A phenylalanine sat on a loop of our target, among prolines and a valine, next to a hydrophobic stretch of strand. The target was a glyoxalase/fosfomycin resistance/dioxygenase domain-containing protein from Mycobacteriales, and facing it was a helical minibinder of 78 residues.

Here is the target: MTISAMARKTQVSQATGGGHLTPVTPSRHAPTMQISYLVLYVTDPEASAAWYTDALGLRFTEEQHGVNGPVHYSTALGGGTVLELFSAGDDHPVTRTRIGLVVPDPFGVRPAPTLITDPDGNRIEVTARAASA

And here is the starting binder: MKAKELVKALDEAQEKMSKEELKKNYKKEIEKFKKEFLEIYKELKEKGKEEAAQKFFISFANKLYQFEERADKALANQ

Every structure and binding effect you will meet was computed rather than measured, and may be mistaken. In each round, a script made one or two swaps in the template, meaning the best binder so far, and the variant was compared with that template.

## Round 1: L38F and Y41F

We began on the binder's second helix with L38F and Y41F. L38 grazed the target's F107 and V109, while Y41 rested against V109.

The predicted effect was unfavorable for binding, and the template stayed. The variant could not be placed reliably on the target. Extra bulk at 38 or the missing hydroxyl at 41 may have been responsible.

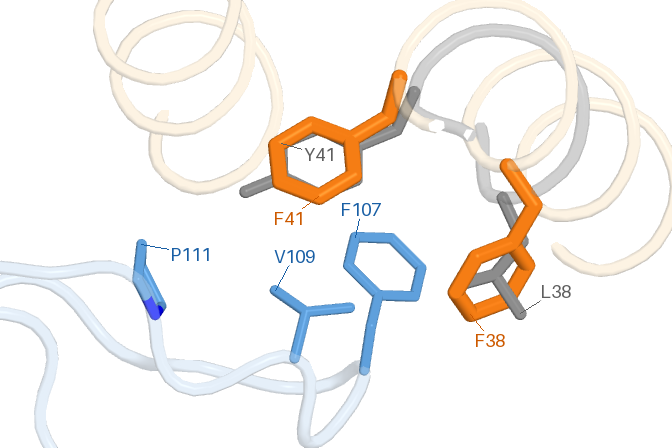
Y41F and L38F near target F107, V109 and P111, with old side chains gray, new ones orange and target residues blue. The close-ups each come from a single predicted structure, whose polar contacts are dashed; the text follows the consensus of the predictions, so the two can differ.

## Round 2: Q14I and N77E

Next came Q14I in the first helix and N77E at the end of the third. Q14 brushed the target's R59, and N77 had no lasting contact.

The substitutions were predicted to enhance affinity, and both entered the template. Yet I14 still only brushed R59 and E77 stayed clear of the target, so the contacts did not explain the gain.

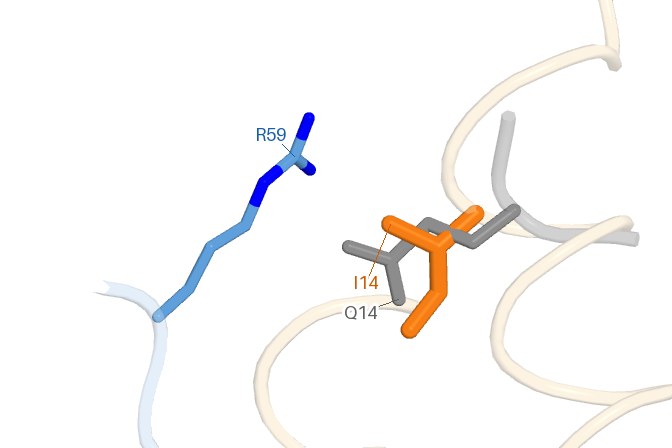
Q14I beside target R59.

## Round 3: F57L

F57L changed a third-helix residue whose ring nestled among the target's D105, F107, V109, P111 and A128.

For binding to this target, the prediction was strongly unfavorable. No dependable bound arrangement emerged, and F57 was kept. Leucine is hydrophobic too, so the likely lesson was that this pocket needed the reach and broad face of a phenyl ring.

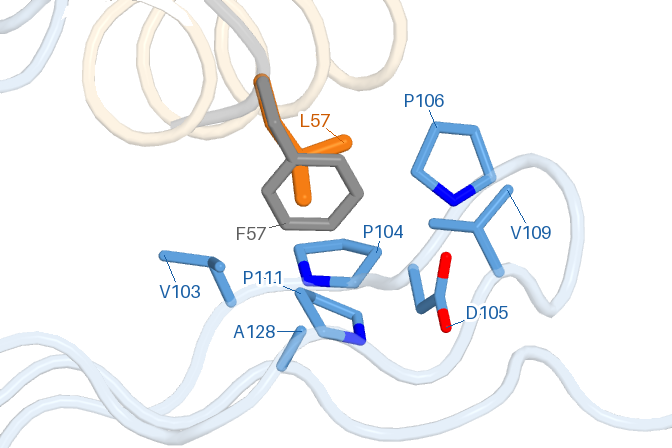
F57L among target residues including D105, V109, P111 and A128.

## Round 4: K63R

K63R exchanged one positive side chain for another on the third helix, where the lysine lay against the target's G57.

Relative to the template, it strengthened the predicted association and was carried forward. R63 still met G57 and added hydrogen bonds to the backbone of target T53 and D54. Arginine's guanidinium group can reach several carbonyls at once, which probably suited this helix end. Nearby, binder S59 bonded to the D54 backbone, and binder K55 and I58 reached target I116, though K55 lost its salt bridge to D54.

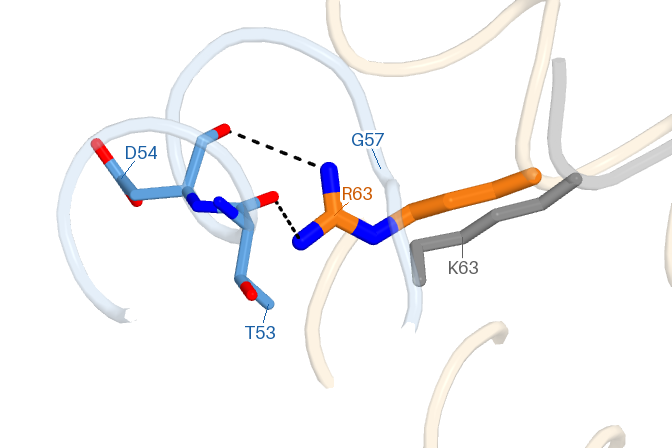
K63R with target T53, D54 and G57.

## Round 5: Q54Y and A61K

Staying on the third helix, we come to Q54Y and A61K. Q54 leaned on the target's T114, and A61 just reached its P104 and F107.

Swapped into the template, the pair severely impaired modelled binding and was dropped. Y54 touched target T114 and V126 and hydrogen-bonded to the A55 backbone, while K61 lay against V103, P106 and F107. But binder I58 lost T114 and I116, and binder K55 also lost I116. Perhaps tyrosine crowded its neighbors, or lysine brought charge into a greasy patch.

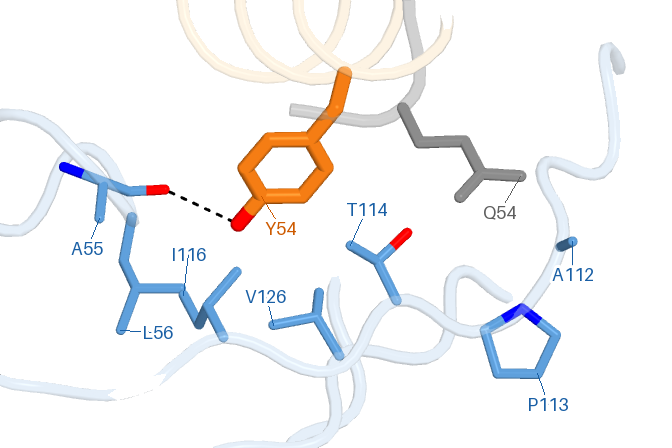
Q54Y with target residues including A55, T114, I116 and V126.

## Round 6: Y41E and F57H

Y41E and F57H put polar side chains at two aromatic positions. Y41 had touched target V109, and F57 had filled the adjoining pocket.

The computed effect was very unfavorable, leaving the template unchanged. E41 made no consistent contact, and H57 retained only target P111. Binder L38 and A61 gained loop contacts, but I58, S59 and N62 lost contacts around target A55 to G57. A smaller, polar ring probably filled the pocket poorly, although the glutamate could share the blame.

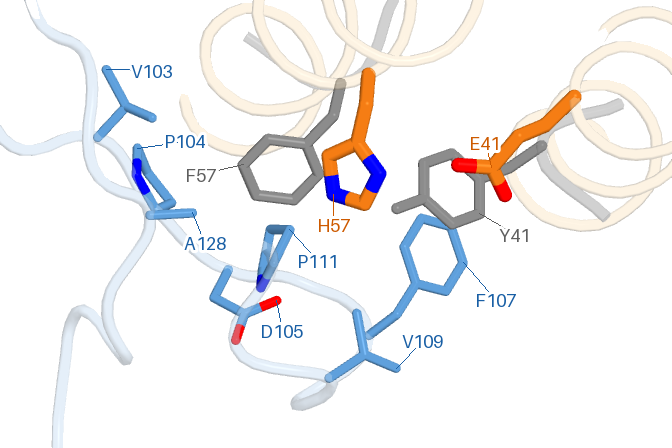
F57H and Y41E near target residues including F107, V109, P111 and A128.

## Round 7: A61P

A61P placed a proline within the third helix, where alanine only skimmed the target's P104 and F107.

The substitution enhanced predicted affinity and joined the template. P61 fitted against target V103, P104 and P106. Binder L38 settled against F107 and N62 against G57, while binder S59 gave up its backbone hydrogen bonds to the target. Proline often disrupts helices, but here its compact, nonpolar ring seemed to complement a proline-rich surface.

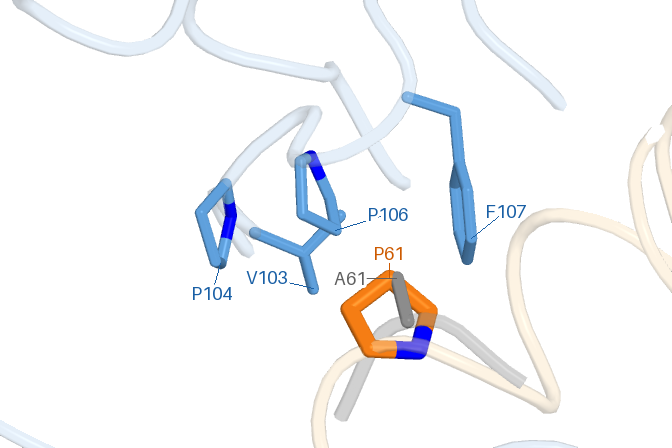
A61P with target V103, P104, P106 and F107.

## Round 8: I58V and R63Q

I58V and R63Q shortened two third-helix side chains. I58 sat among target L56, T114, I116 and V126, while R63 touched G57 and bonded to the backbone of T53 and D54.

Against this target, the pair was predicted to be highly unfavorable, and we kept the template. No trustworthy complex formed in the model. Valine offered less hydrophobic bulk and glutamine less reach and no charge, so either might have mattered.

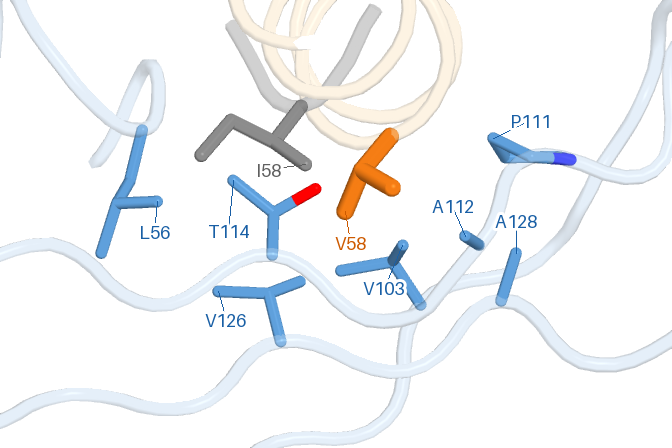
I58V, with the variant laid onto the earlier design's pose, near target residues including L56, T114 and V126.

## Round 9: F60Y and N62D

Then came F60Y and N62D, again on the third helix. F60 contacted the target's F107, and N62 lay against G57, hydrogen-bonding to its backbone.

Compared with the template, the modelled association was far weaker, and neither swap was kept. The binder's placement became uncertain. Aspartate cannot donate a side-chain hydrogen bond to a carbonyl as asparagine can, and tyrosine added a hydroxyl beside a nonpolar loop. Both were plausible causes.

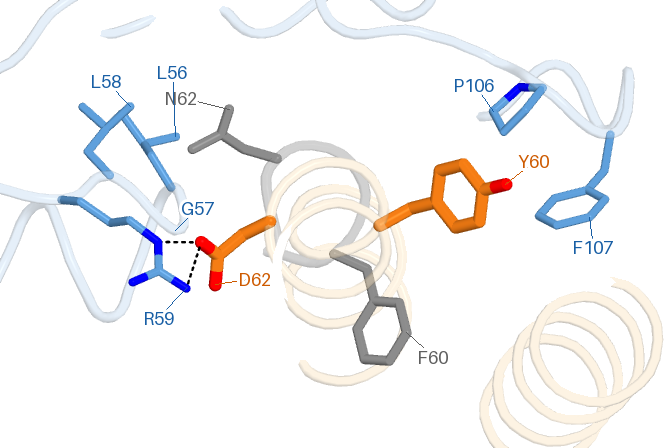
N62D and F60Y near target residues including G57, R59, P106 and F107.

## Round 10: K2T and L38H

K2T changed a first-helix residue that stayed off the target, and L38H changed one that now rested on target F107.

Swapped in together, they did not appreciably alter predicted binding, so the template stood. T2 remained away from the target, H38 merely grazed V109, and binder L64 gained contact with P106. The leucine's contact with F107 appeared dispensable.

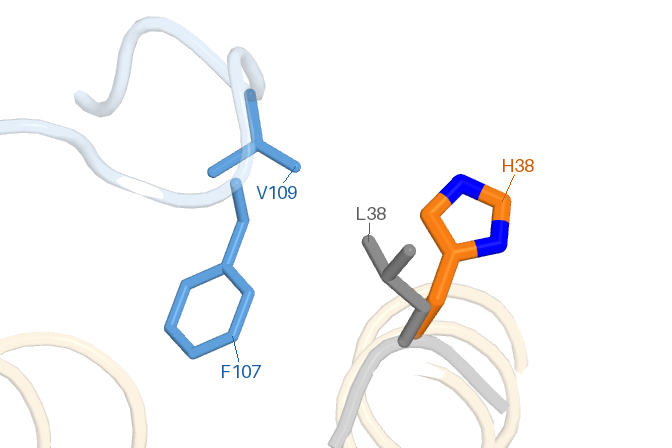
L38H near target F107 and V109.

## Round 11: E15D

E15D shortened an acid on the first helix. E15 had paired with target R59 in the starting design but no longer held a regular contact.

The predicted effect was neutral, and E15 stayed. D15 did form a salt bridge with R59. An exposed ion pair competes with water, which may be why it added so little.

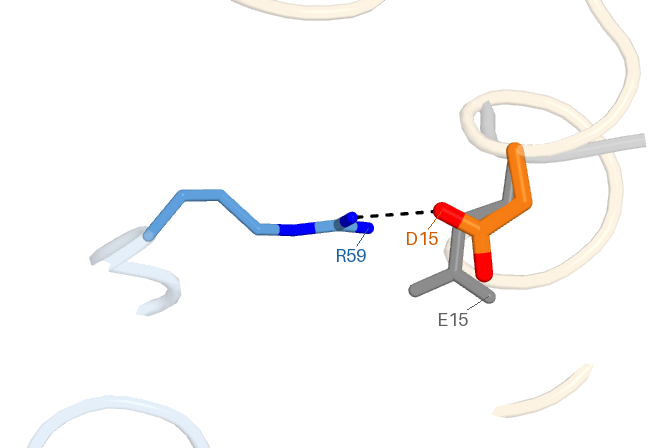
E15D with target R59.

## Round 12: D72E

D72E lengthened an acid late in the third helix, where D72 had no persistent partner on the target.

The substitution was neutral with respect to computed affinity and was not adopted. E72 found no partner either, as one might expect of a conservative swap outside the interface.

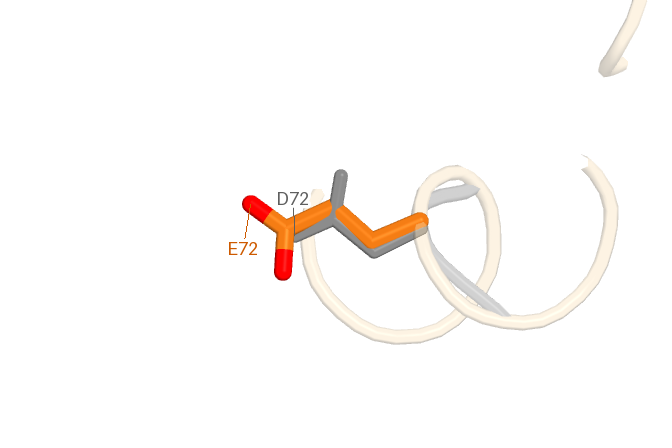
D72E, with the old binder laid onto the new pose and no target residue close enough to draw.

## Round 13: I58V and Q66G

I58V returned, this time with Q66G. I58 contacted target L56, T114, I116 and V126, and Q66, farther along the third helix, hydrogen-bonded to the G57 backbone.

For the target interaction, the prediction was unfavorable, and the template held. V58 no longer reached I116 and G66 lost the hydrogen bond, although binder S59 regained a backbone bond to target A55. Either loss, or glycine's tendency to loosen a helix, could explain the decline.

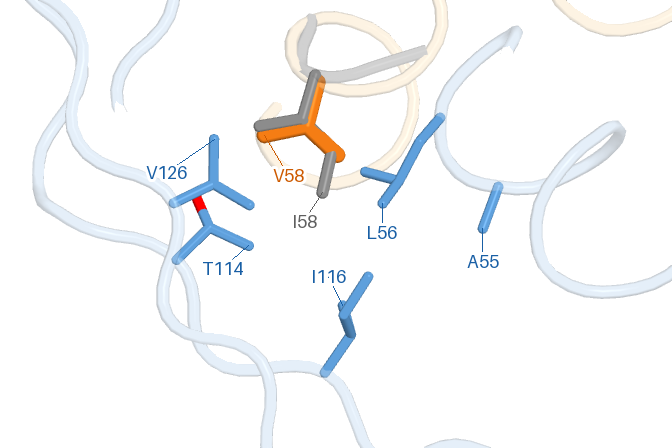
I58V with target A55, L56, T114, I116 and V126.

## Round 14: E51K and F60M

E51K reversed a third-helix charge that had no stable contact with the target. F60M replaced a ring lying against target F107.

Relative to the template, the pair strengthened the predicted association, and both were carried forward. K51 stayed off the target, and M60 kept the F107 contact. Binder F37 gained target V109 and L64 gained P106, while L38 eased away from F107. Flexible methionine may have let its neighbors settle, but the charge reversal could also have contributed.

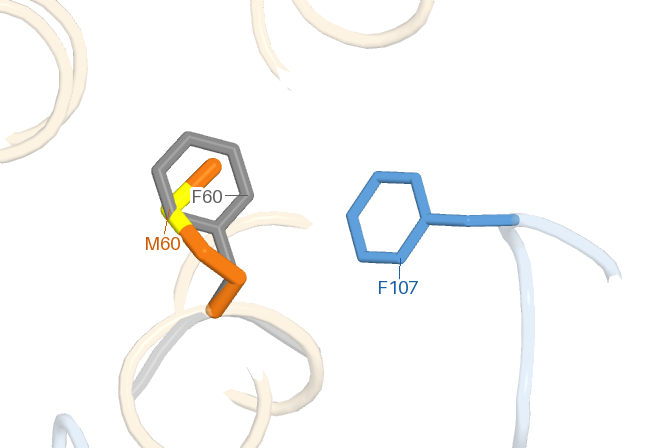
F60M beside target F107.

## Round 15: E15D

E15D came up again in the updated template, where E15 lightly touched the target's R59.

Swapped in, it left modelled binding about the same and was set aside. Once more D15 made a salt bridge to R59, suggesting that a visible new bond need not bring a net gain.

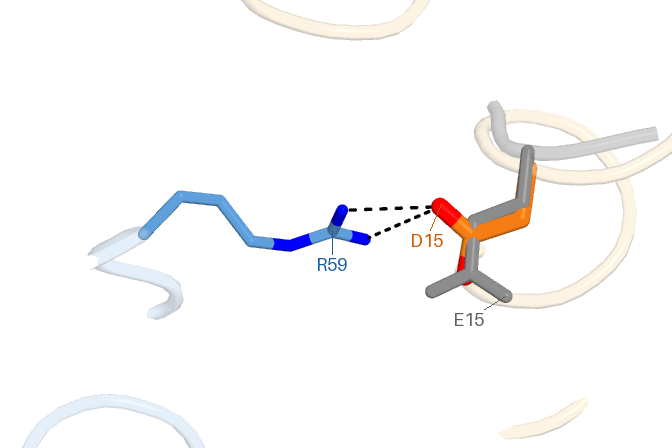
E15D next to target R59.

## Round 16: S59A

S59A removed a hydroxyl from the third helix, where the serine skirted target D54, A55, L56 and G57.

The expected effect on binding was neutral, and serine remained. A59 made the same glancing contacts, so the hydroxyl apparently contributed little in this template.

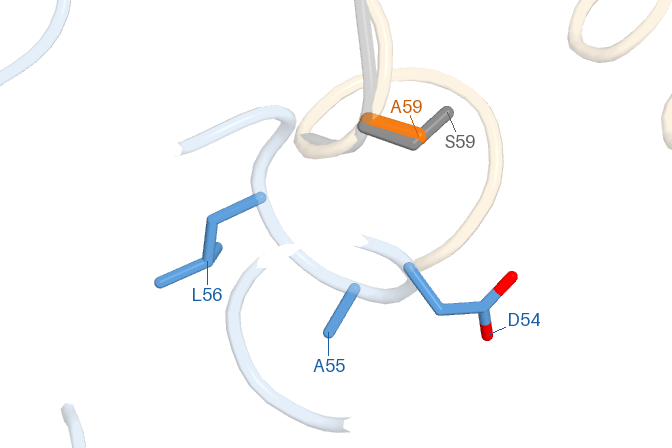
S59A with target D54, A55 and L56.

## Round 17: Y65M

Y65M replaced a third-helix ring that by now only brushed the target's S4.

The substitution left predicted affinity essentially unchanged and was not retained. M65 had no regular contact, and binder D11 and Q66 lost their salt bridge and hydrogen bond, respectively, to target R59. Neither the ring nor those links seemed decisive.

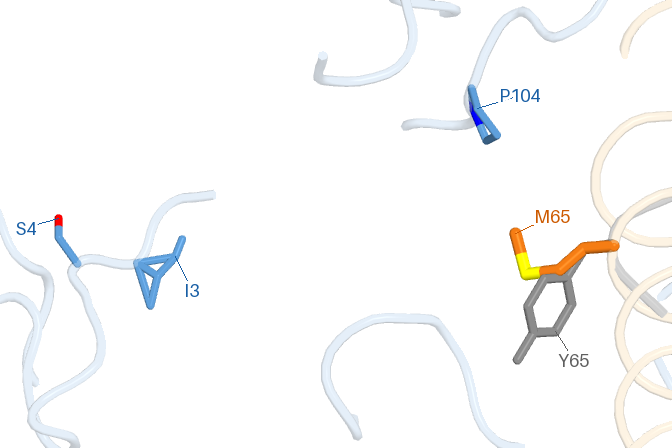
Y65M near target I3, S4 and P104.

## Round 18: L38H and L64M

L38H was now paired with L64M on the third helix. L38 grazed target F107 and V109, while L64 lay across P106 and F107.

For binding, the prediction was no real effect, so the template stayed. H38 contacted F107 and hydrogen-bonded to its backbone, while M64 kept F107 but lost P106. These changes may have canceled, or both may have been minor.

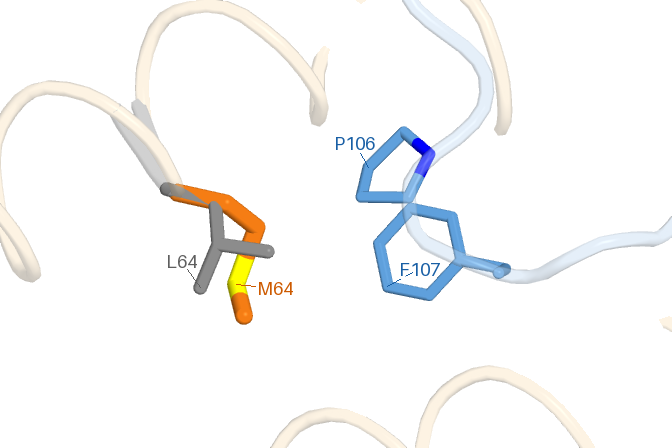
L64M with target P106 and F107.

## Round 19: K34Y and R63Q

K34Y changed a second-helix lysine lying against target F107. R63Q changed the arginine that touched G57 and bonded to the backbone of target T53 and D54.

Relative to the template, the predicted association was greatly weakened, and the pair was discarded. The model found no convincing way to seat the binder. Both variants containing R63Q had behaved this way, which pointed toward the arginine, though that swap was never tested alone.

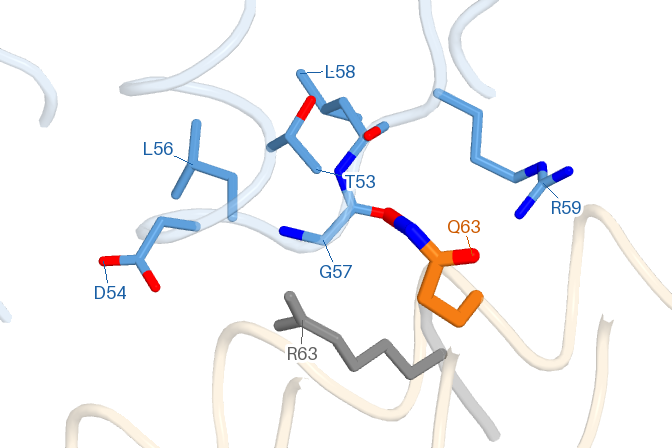
R63Q near target residues including T53, D54 and G57.

## What the target favored

The best design overall came from round 14 and carried Q14I, E51K, F60M, A61P, K63R and N77E. It was predicted to bind far better than the start, with a confidently modelled interface.

Here is its sequence: MKAKELVKALDEAIEKMSKEELKKNYKKEIEKFKKEFLEIYKELKEKGKEKAAQKFFISMPNRLYQFEERADKALAEQ

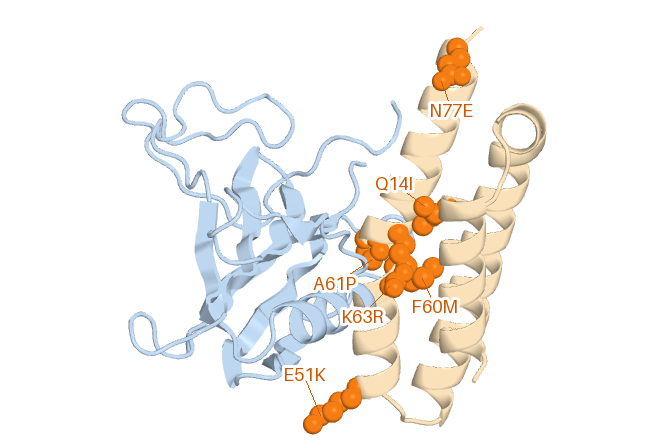
The whole final complex, with the target pale blue, the binder pale orange and side chains that differ from the start as orange spheres.

So what did the predictions favor? First, they favored nonpolar cover for the target loop around F107. Binder F57 filled the pocket there, while K34, F37, Y41, M60 and L64 surrounded the loop. A compact proline at binder position 61 suited target V103, P104 and P106, and isoleucine at 58 spanned L56, T114, I116 and V126, with Q54 alongside.

Second, they favored hydrogen-bond donors for the target's backbone: arginine at binder position 63 for T53 and D54, with N62 and Q66 for G57. Salt bridges to target R59 seemed to matter little, and binder positions 15, 59, 65 and 72 tolerated the swaps tried.

The clearest thing to avoid was shrinking binder F57. The predictions also argued against polar replacements at 41 and 57, shorter side chains at 58, 63 and 66, and the combinations L38F with Y41F, Q54Y with A61K, and F60Y with N62D. Those warnings came from paired swaps, so the share belonging to each residue remained open.